# Binding a helix end and an aromatic strand with a nanobody

This site on the divalent cation tolerance protein poses a mixed chemical problem. A helix ends in exposed backbone groups and an arginine, while the adjoining loop and strands set aromatic rings among glutamates. A binder has to cover nonpolar surface while compensating the polar groups for the water they lose. Every structure and binding effect described here is a computer prediction, with nothing measured.

Target sequence: MLRDDDVVLIVSNAPDTAIARQIAQGLVGQGLAACVNLGAPIVSVYRWQGAVEQAEEIPLTIKTTRGAQEAVVQALGRLHPYEVPEIIVLPVTGGLTAYLDWVREQTRQPASD

Starting nanobody (VHH): QVQLQESGGGLVQPGGSLRLSCAASGFTFSKSKMYWVRQAPEKGLEWVSTINADGDVTYYKDSVKGRFTVSRDNAKNTLYLQMNSLKPEDAAQYYCAKNLYPRNLDNIRDSDIEYRGQGTQVTVSS

Here is the predicted structure of the unmutated complex.
């Protein structure tokens, strides 16, 4: 049974560092993610309109919980400049307990009234 | 049918200001991200700014940050671009756009834009 406090990773890419930083600050500042890692630039290779193309992007790795997952995906859609941003959720099957507990604490959603 | 009509361009001196407008119809404006792009003569399309549907998230190309402000009025179906401290390098045809699909904002092709208007010309004379 999947639990709401299970930790998940959400991965996305941003077009540049300034945009990546603003997305990360928005997610952490709203309590939707405990941490967002900004990676070094990567090259993304993809097919677009019949051609294979490439672009430089900044990877985002977002640490959150299953209970906050839908809110994170919706916030990414609102924060991201692309019409269809890359947003993929990965389960976390284990890790250092203290770290995972910290992620749960930082992303605990208040109970609705 | 989606329609976008830009206005507010003109001739201005360096350091001057202009406010561009884009009247939108044929779609639910309040649920759509909107974009400003521009094209100078003999140059490719250049992304300028993005604003999300609610208007509370904005992004700018580095060269215009702090000088340009994108906004929207969802009750009037209108997108705006306030351009302050204009420089000669800002002279271009400015377009509002809907459904921009590039993976790299530094290199936009015309085919990356699903809808745009006919544009409004901004000229900065020295």
């Amino acid at each position: 049974m999947l639990r709401d406090d299970d930790v998940v990773l959400i991965v996305s890419n941003a077009p540049d560092t300034a945009i990546a930083r603003q997305i990360a600050q928005g997610l952490v500042g709203q309590g939707l993610a405990a941490c967002v890692n900004l990676g070094a630039p990567i090259v993304s290779v993809y097919r677009w309109q019949g051609a294979v193309e490439q672009a430089e992007e900044i990877p985002l790795t977002i640490k959150t919980t299953r209970g906050a997952q839908e809110a994170v995906v919706q916030a990414l859609g609102r924060l991201h400049p692309y019409e269809v941003p890359e947003i993929i959720v990965l389960p976390v099957t284990g890790g250092l307990t203290a770290y995972l507990d910290w992620v749960r604490e930082q992303t605990r959603q208040p109970a609705s009234d | 049918q989606v329609q976008l009509q830009e206005s507010g361009g003109g001739l201005v001196q360096p350091g001057g200001s202009l406010r561009l407008s884009c009247a939108a119809s044929g779609f639910t404006f309040s649920k759509s991200k909107m974009y400003w792009v521009r094209q100078a003569p003999e140059k490719g399309l250049e992304w300028v700014s993005t604003i999300n549907a609610d208007g509370d998230v904005t992004y700018y190309k580095d060269s215009v940050k702090g000088r340009f402000t994108v906004s929207r009025d969802n009750a009037k179906n209108t997108l705006y671009l306030q351009m302050n401290s204009l420089k000669p390098e800002d002279a271009a045809q400015y377009y509002c756009a809907k459904n921009l699909y590039p993976r790299n904002l530094d290199n936009i092709r015309d085919s990356d834009i699903e809808y745009r208007g006919q544009g409004t010309q901004v000229t900065v004379s020295s």

Residues are numbered sequentially along each chain, with no antibody numbering scheme. At the start, the binder's CDR1 and CDR2 loops meet the helix end and loop formed by target G77 to Y82, while CDR3 reaches target Y46, W48 and E53. Mutations are always in the binder. Each mutant is made from the baseline, the best design so far, and replaces it only if predicted to bind better.

## CDR3 and the target's ring side chains

The binder bearing L105V is predicted to stick to the target less well than the baseline. L105, in CDR3, rests against target P15, and with valine the complex has no reliable modelled arrangement. Valine is shorter and branches closer to the backbone, so it may fail to reach the proline ring.

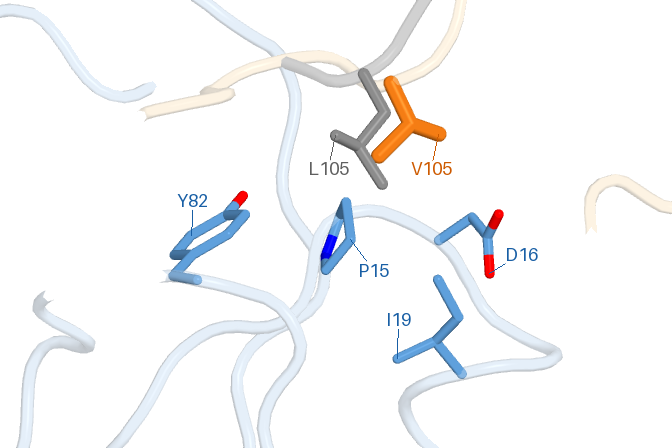
L105V is shown near target P15, D16, I19 and Y82, with the old side chain gray, the new one orange and target residues blue. Only one of the repeated predictions is pictured each time, with dashes for its possible hydrogen bonds; the text follows the consensus of the predictions, so the two can differ.

Y101L, also in CDR3, is expected to leave binding as is. The tyrosine lies against target W48 and E83, whereas leucine keeps only W48. Elsewhere, binder R103 gains a salt bridge to target E57, and binder T58 loses its backbone hydrogen bond to target Q22. These changes may offset one another.

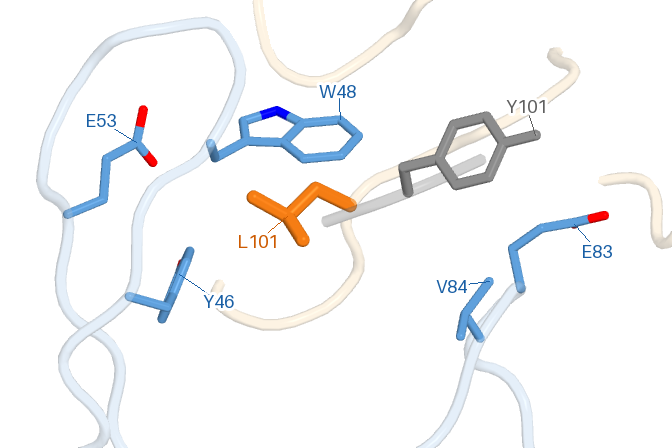
Y101L is shown with target Y46, W48 and E83.

Modelled next is Y101I, which appears to leave binding unaffected. Isoleucine likewise keeps target W48 and gives up E83, and the bond from binder T58 to target Q22 again disappears. A nonpolar side chain without a ring seems enough to match tyrosine here.

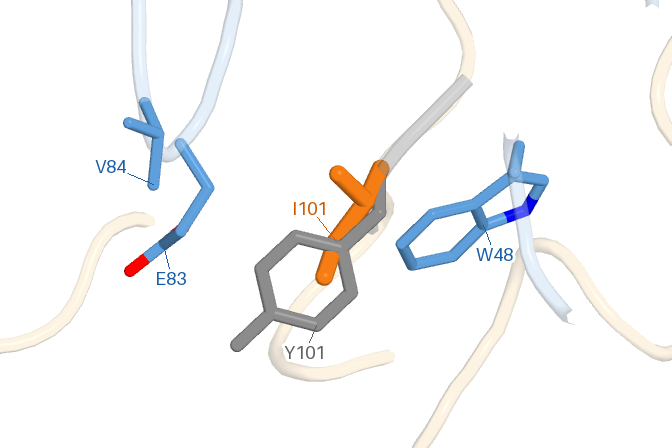
Y101I is shown with target W48, E83 and V84.

The R103Y mutant is predicted to hold the target about as well as the baseline. This CDR3 arginine leans on target Y46 and hydrogen-bonds through its backbone to target Y82. Tyrosine instead lies against target S44, Y46 and E57, apparently an even trade of a polar contact for broader packing.

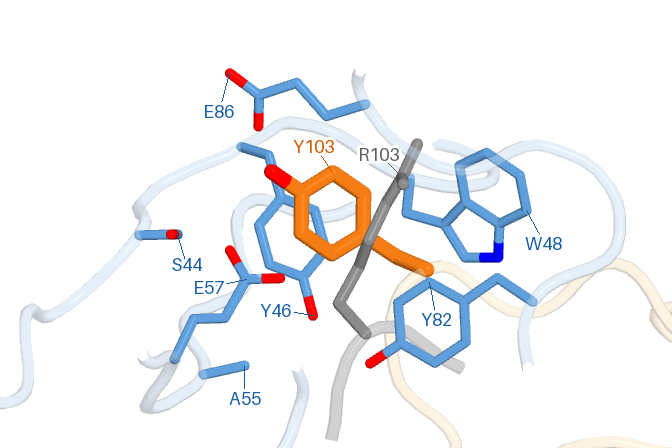
R103Y is shown with target S44, Y46, E57 and Y82.

## The helix end and the surface around target W48

N52Y together with N99W is expected to weaken binding greatly. In the baseline, N52 of CDR2 hydrogen-bonds to the backbone of target R78, and N99 of CDR3 only grazes target E83. The mutant cannot be placed on the target with confidence. Either bulky ring could crowd the interface, and this pair does not separate their effects.

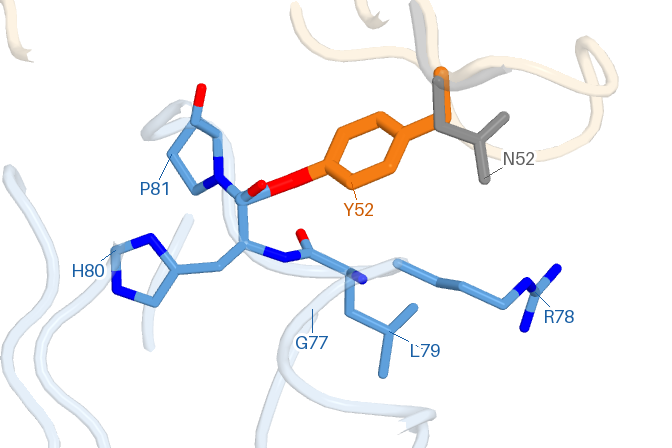
N52Y is shown beside the target stretch from G77 to P81.

In the model, Y101F appears to leave binding unchanged. Phenylalanine keeps the contacts with target W48 and E83, although binder T58 loses its bond to target Q22. Since phenylalanine is tyrosine without the hydroxyl, that group probably contributes little.

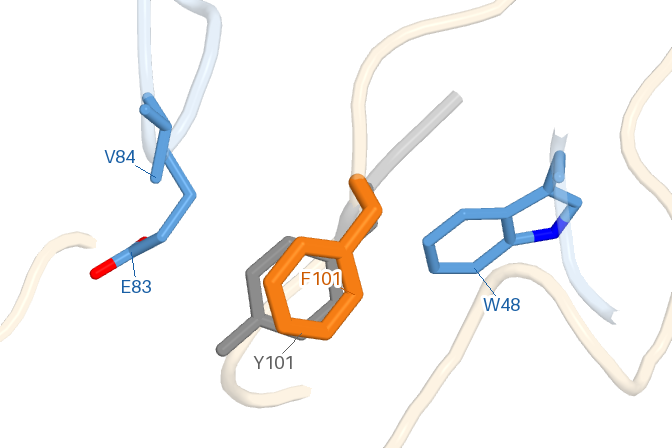
Y101F is shown with target W48, E83 and V84.

The binder bearing K33V and D112F is predicted to stick about as well as the baseline. K33, in CDR1, donates hydrogen bonds to the backbone of target G77, H80 and Y82, while valine merely brushes P81 and E83. In CDR3, D112 scarcely meets target W48, but phenylalanine settles against both W48 and E53. Binder R103 and S111 also gain contacts, and T58 loses its bond to target Q22. A neutral pair can conceal a loss balanced by a gain, so the lysine is not necessarily dispensable.

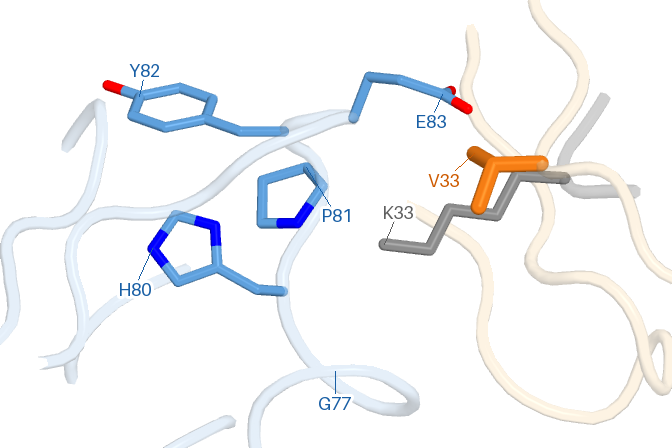
K33V is shown with target G77, H80, P81, Y82 and E83.

D54N with D112E is expected to weaken binding. D54, in CDR2, forms a salt bridge with target R78, and binder D112 sits at the fringe of target W48. Asparagine keeps the shape of aspartate but removes its charge, a plausible cost. However, the mutant yields no trustworthy structure, and the longer acid at 112 may share the blame.

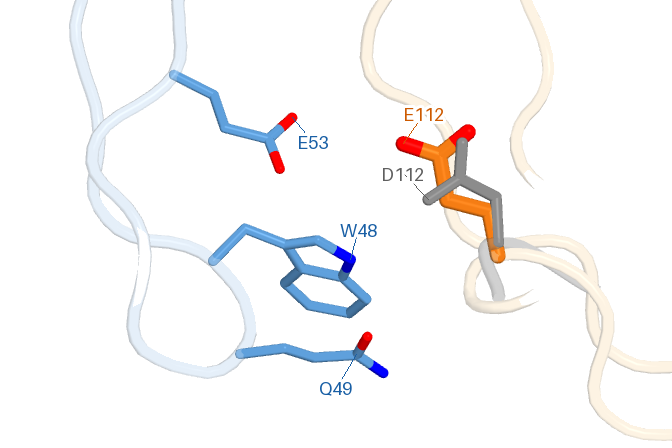
D112E is shown with target W48, Q49 and E53.

What is modelled here is Y101W with P102L, and it appears to enhance binding. Tryptophan spans target Y46 and W48, where tyrosine met W48 and E83. Leucine fits against target P81 and Y82, where proline only skimmed Y82. Binder Y35 now presses on target E83, and binder R103 gains a salt bridge to target E57 while exchanging its backbone bond to Y82 for packing. Fuller coverage of the target's rings may explain the gain, though neither mutation can be credited alone. Both enter the baseline.

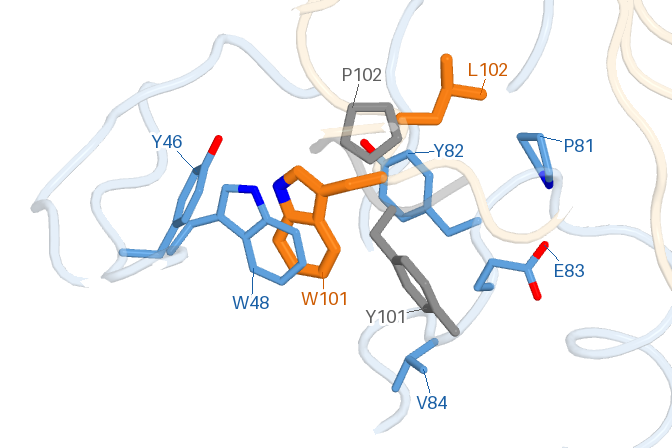
Y101W and P102L are shown with target Y46, W48, P81 and Y82.

## The target's backbone and charged side chains

The binder bearing Y35H and Y59T is predicted to stick far less well than this new baseline. Y35, in CDR1, hydrogen-bonds to target E83 and the backbone of P81. Y59, in CDR2, covers target I19, Q22, L79 and P81 and bonds to the L79 backbone. No dependable arrangement emerges for the mutant. Threonine seems too small to cover that patch, although the histidine may also hurt.

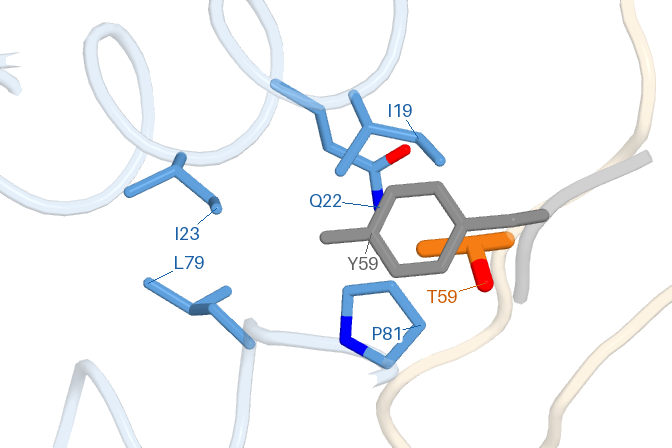
Y59T is shown with target I19, Q22, L79 and P81.

K33Q is expected to weaken binding sharply. Lysine bonds to the backbone of target G77, H80 and Y82, whereas glutamine reaches H80 and P81. Packing also shifts, with binder W101 leaving target Y46 and binder L102 leaving target P81. The carbonyl oxygens at a helix's C-terminal end generally welcome a positive charge, which may be why a neutral amide substitutes poorly.

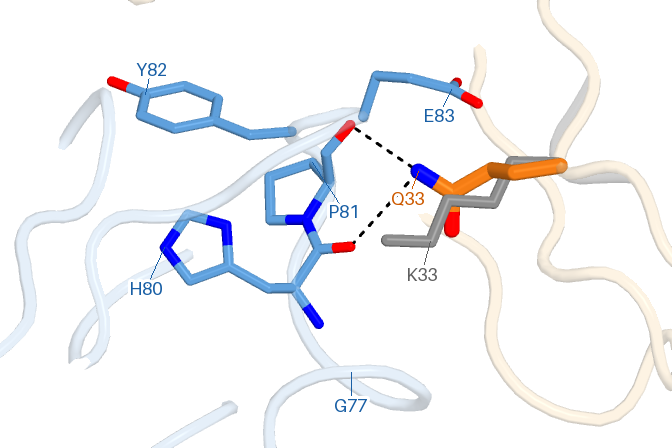
K33Q is shown with target G77, H80, P81 and Y82.

Modelled together, K33E and R103N appear to impair binding severely, and the mutant's placement is uncertain. Glutamate cannot donate the lysine's hydrogen bonds and would bring negative charge toward the target's carbonyls. Asparagine cannot reproduce the arginine's salt bridge to target E57. Either change could contribute.

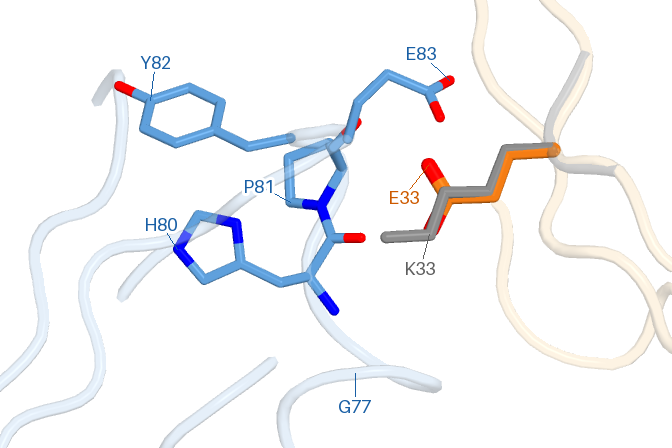
K33E, laid onto the earlier design's pose, is shown with target G77, H80 and Y82.

The mutant carrying D54Y and R103T is predicted to hold the target far more weakly than the baseline. Y54 lies against target R78 in place of a salt bridge. T103 touches and hydrogen-bonds to target Y46, giving up the arginine's salt bridge to E57 and its contact with Y82. The new contacts apparently do not repay the lost charge pairs.

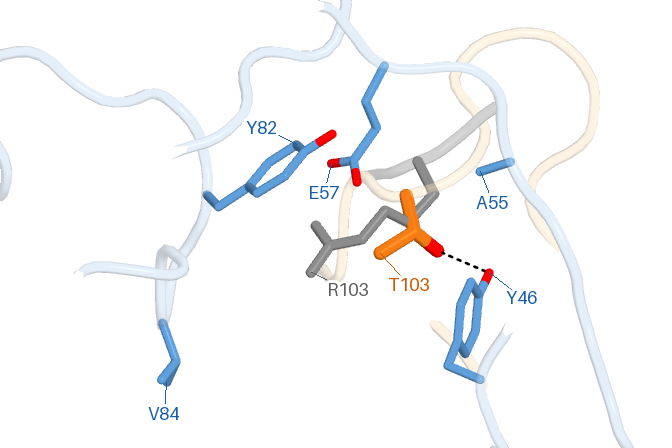
R103T is shown with target Y46, E57 and Y82.

Y35I is expected to leave binding about as it is. Isoleucine makes no lasting contact with the target, so the tyrosine's hydrogen bonds to target P81 and E83 vanish, as do those from binder S111 to target Q49. The contacts do not explain this tolerance. It does point suspicion at Y59T in the earlier pair, with the caveat that histidine and isoleucine may behave differently at 35.

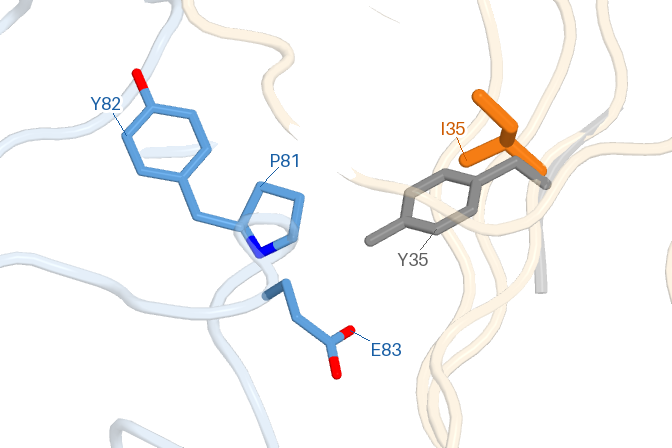
Y35I is shown with target P81, Y82 and E83.

In the model, L100N with W101I appears to impair binding. CDR3 position 100 only grazes target E83 with either side chain. Isoleucine at 101 keeps target W48 but loses Y46, and binder Y35 and L102 lose their holds on target E83 and P81, respectively. Reduced aromatic coverage is a reasonable explanation, though the polar residue at 100 may matter too.

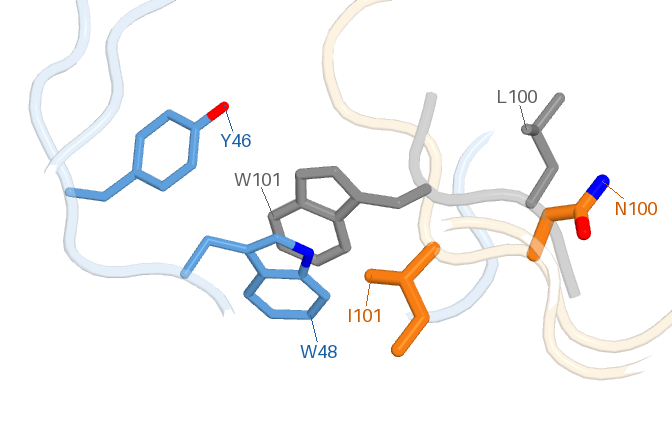
W101I and L100N are shown with target Y46 and W48.

The binder bearing N52S is predicted to stick far less well than the baseline. Asparagine hydrogen-bonds to the backbone of target R78, which the shorter serine hardly reaches. Binder T50 also slips off target P81, and binder W101 off target Y46. This position seems to need a hydrogen-bond donor of a particular length.

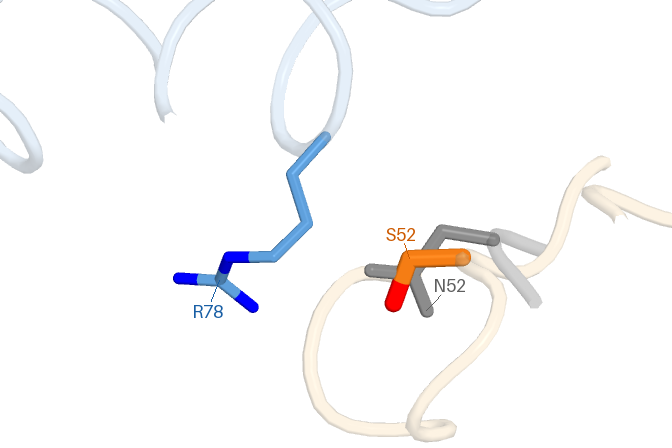
N52S is shown with target R78.

D54G with D112E is expected to weaken binding. Glycine abandons the salt bridge to target R78. D112 hydrogen-bonds to target W48 in this baseline, whereas glutamate instead brings its charge close to target E53. Lost attraction and added repulsion could both play a part.

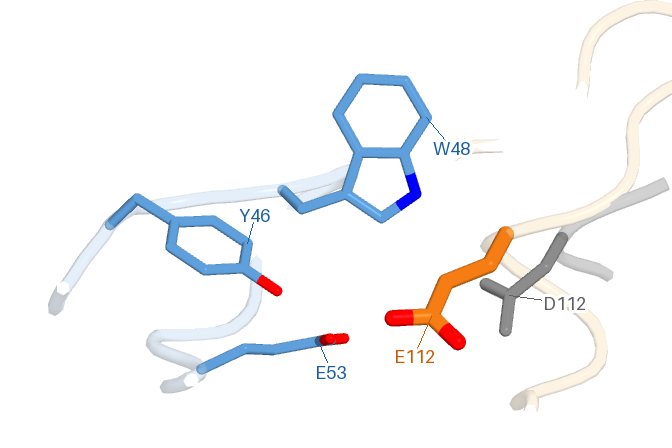
D112E is shown with target Y46, W48 and E53.

## Around target E83, P81 and E53

What is modelled in this case is L100V, and it appears to enhance binding. Both leucine and valine make only glancing contact with target E83, so the contacts offer no explanation. One possibility is that the β-branched valine steadies CDR3 in its bound shape. V100 joins the baseline.

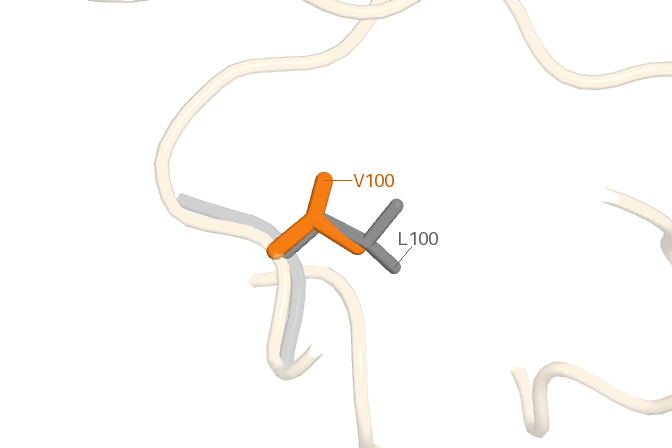
L100V is shown with no target residue close enough to be drawn.

The binder bearing T50S and R109K is predicted to stick better than the baseline. In CDR2, threonine rests on target P81, which serine only brushes. In CDR3, lysine preserves the arginine's salt bridge to target E53, while binder D112 now lies near that same negative charge. These contacts do not account for the gain, and neither mutation is tested alone. Both are kept.

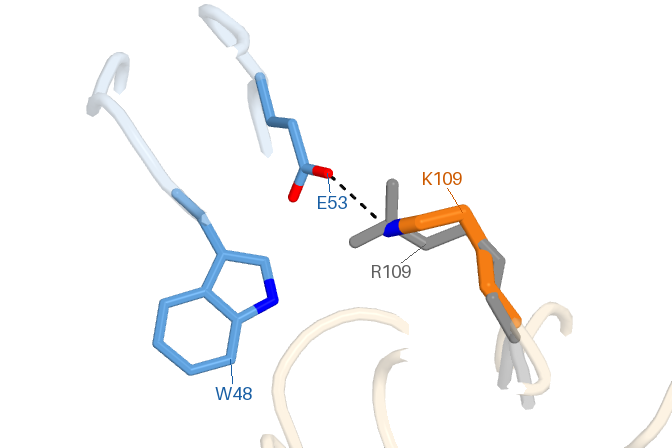
R109K is shown with target W48 and E53.

## The whole interface

The best design carries T50S, L100V, Y101W, P102L and R109K. It is predicted to bind far better than the starting nanobody, and its interface is modelled with confidence.

Final sequence: QVQLQESGGGLVQPGGSLRLSCAASGFTFSKSKMYWVRQAPEKGLEWVSSINADGDVTYYKDSVKGRFTVSRDNAKNTLYLQMNSLKPEDAAQYYCAKNVWLRNLDNIKDSDIEYRGQGTQVTVSS

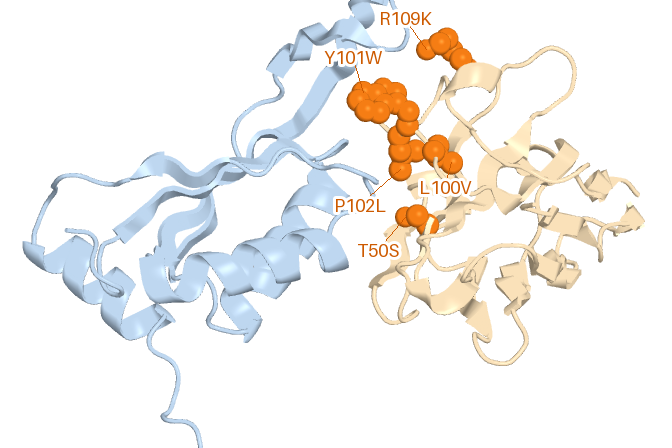
The final complex is shown with the target pale blue, the binder pale orange and the side chains that differ from the start as orange spheres.

At the helix end, the predictions favor closely fitted polar groups. The clearest cases are binder K33 and N52, which bond to the target's backbone and where a single mutation can be very costly. Acids at binder 54 and 56 pair with target R78, and binder Y59 covers the patch around target I19 and P81. The evidence for 54 and 59 comes only from double mutants, and 56 is untested.

In CDR3, the predictions favor W101 together with L102, with the tryptophan spanning target Y46 and W48, and leucine over valine at 105 against target P15. Positive side chains at binder 103 and 109 meet target E57 and E53, although tyrosine is tolerated at 103 in the starting design. V100 and the S50 and K109 pair are favored for reasons the contacts do not reveal, while position 35 accepts isoleucine.

For predicted binding, the changes to avoid are glutamine or an acid at binder 33, serine at 52, and bulky rings at 52 and 99 together. Removing the charge at 54, shrinking Y59 and lengthening the acid at 112 toward target E53 are probably best avoided as well.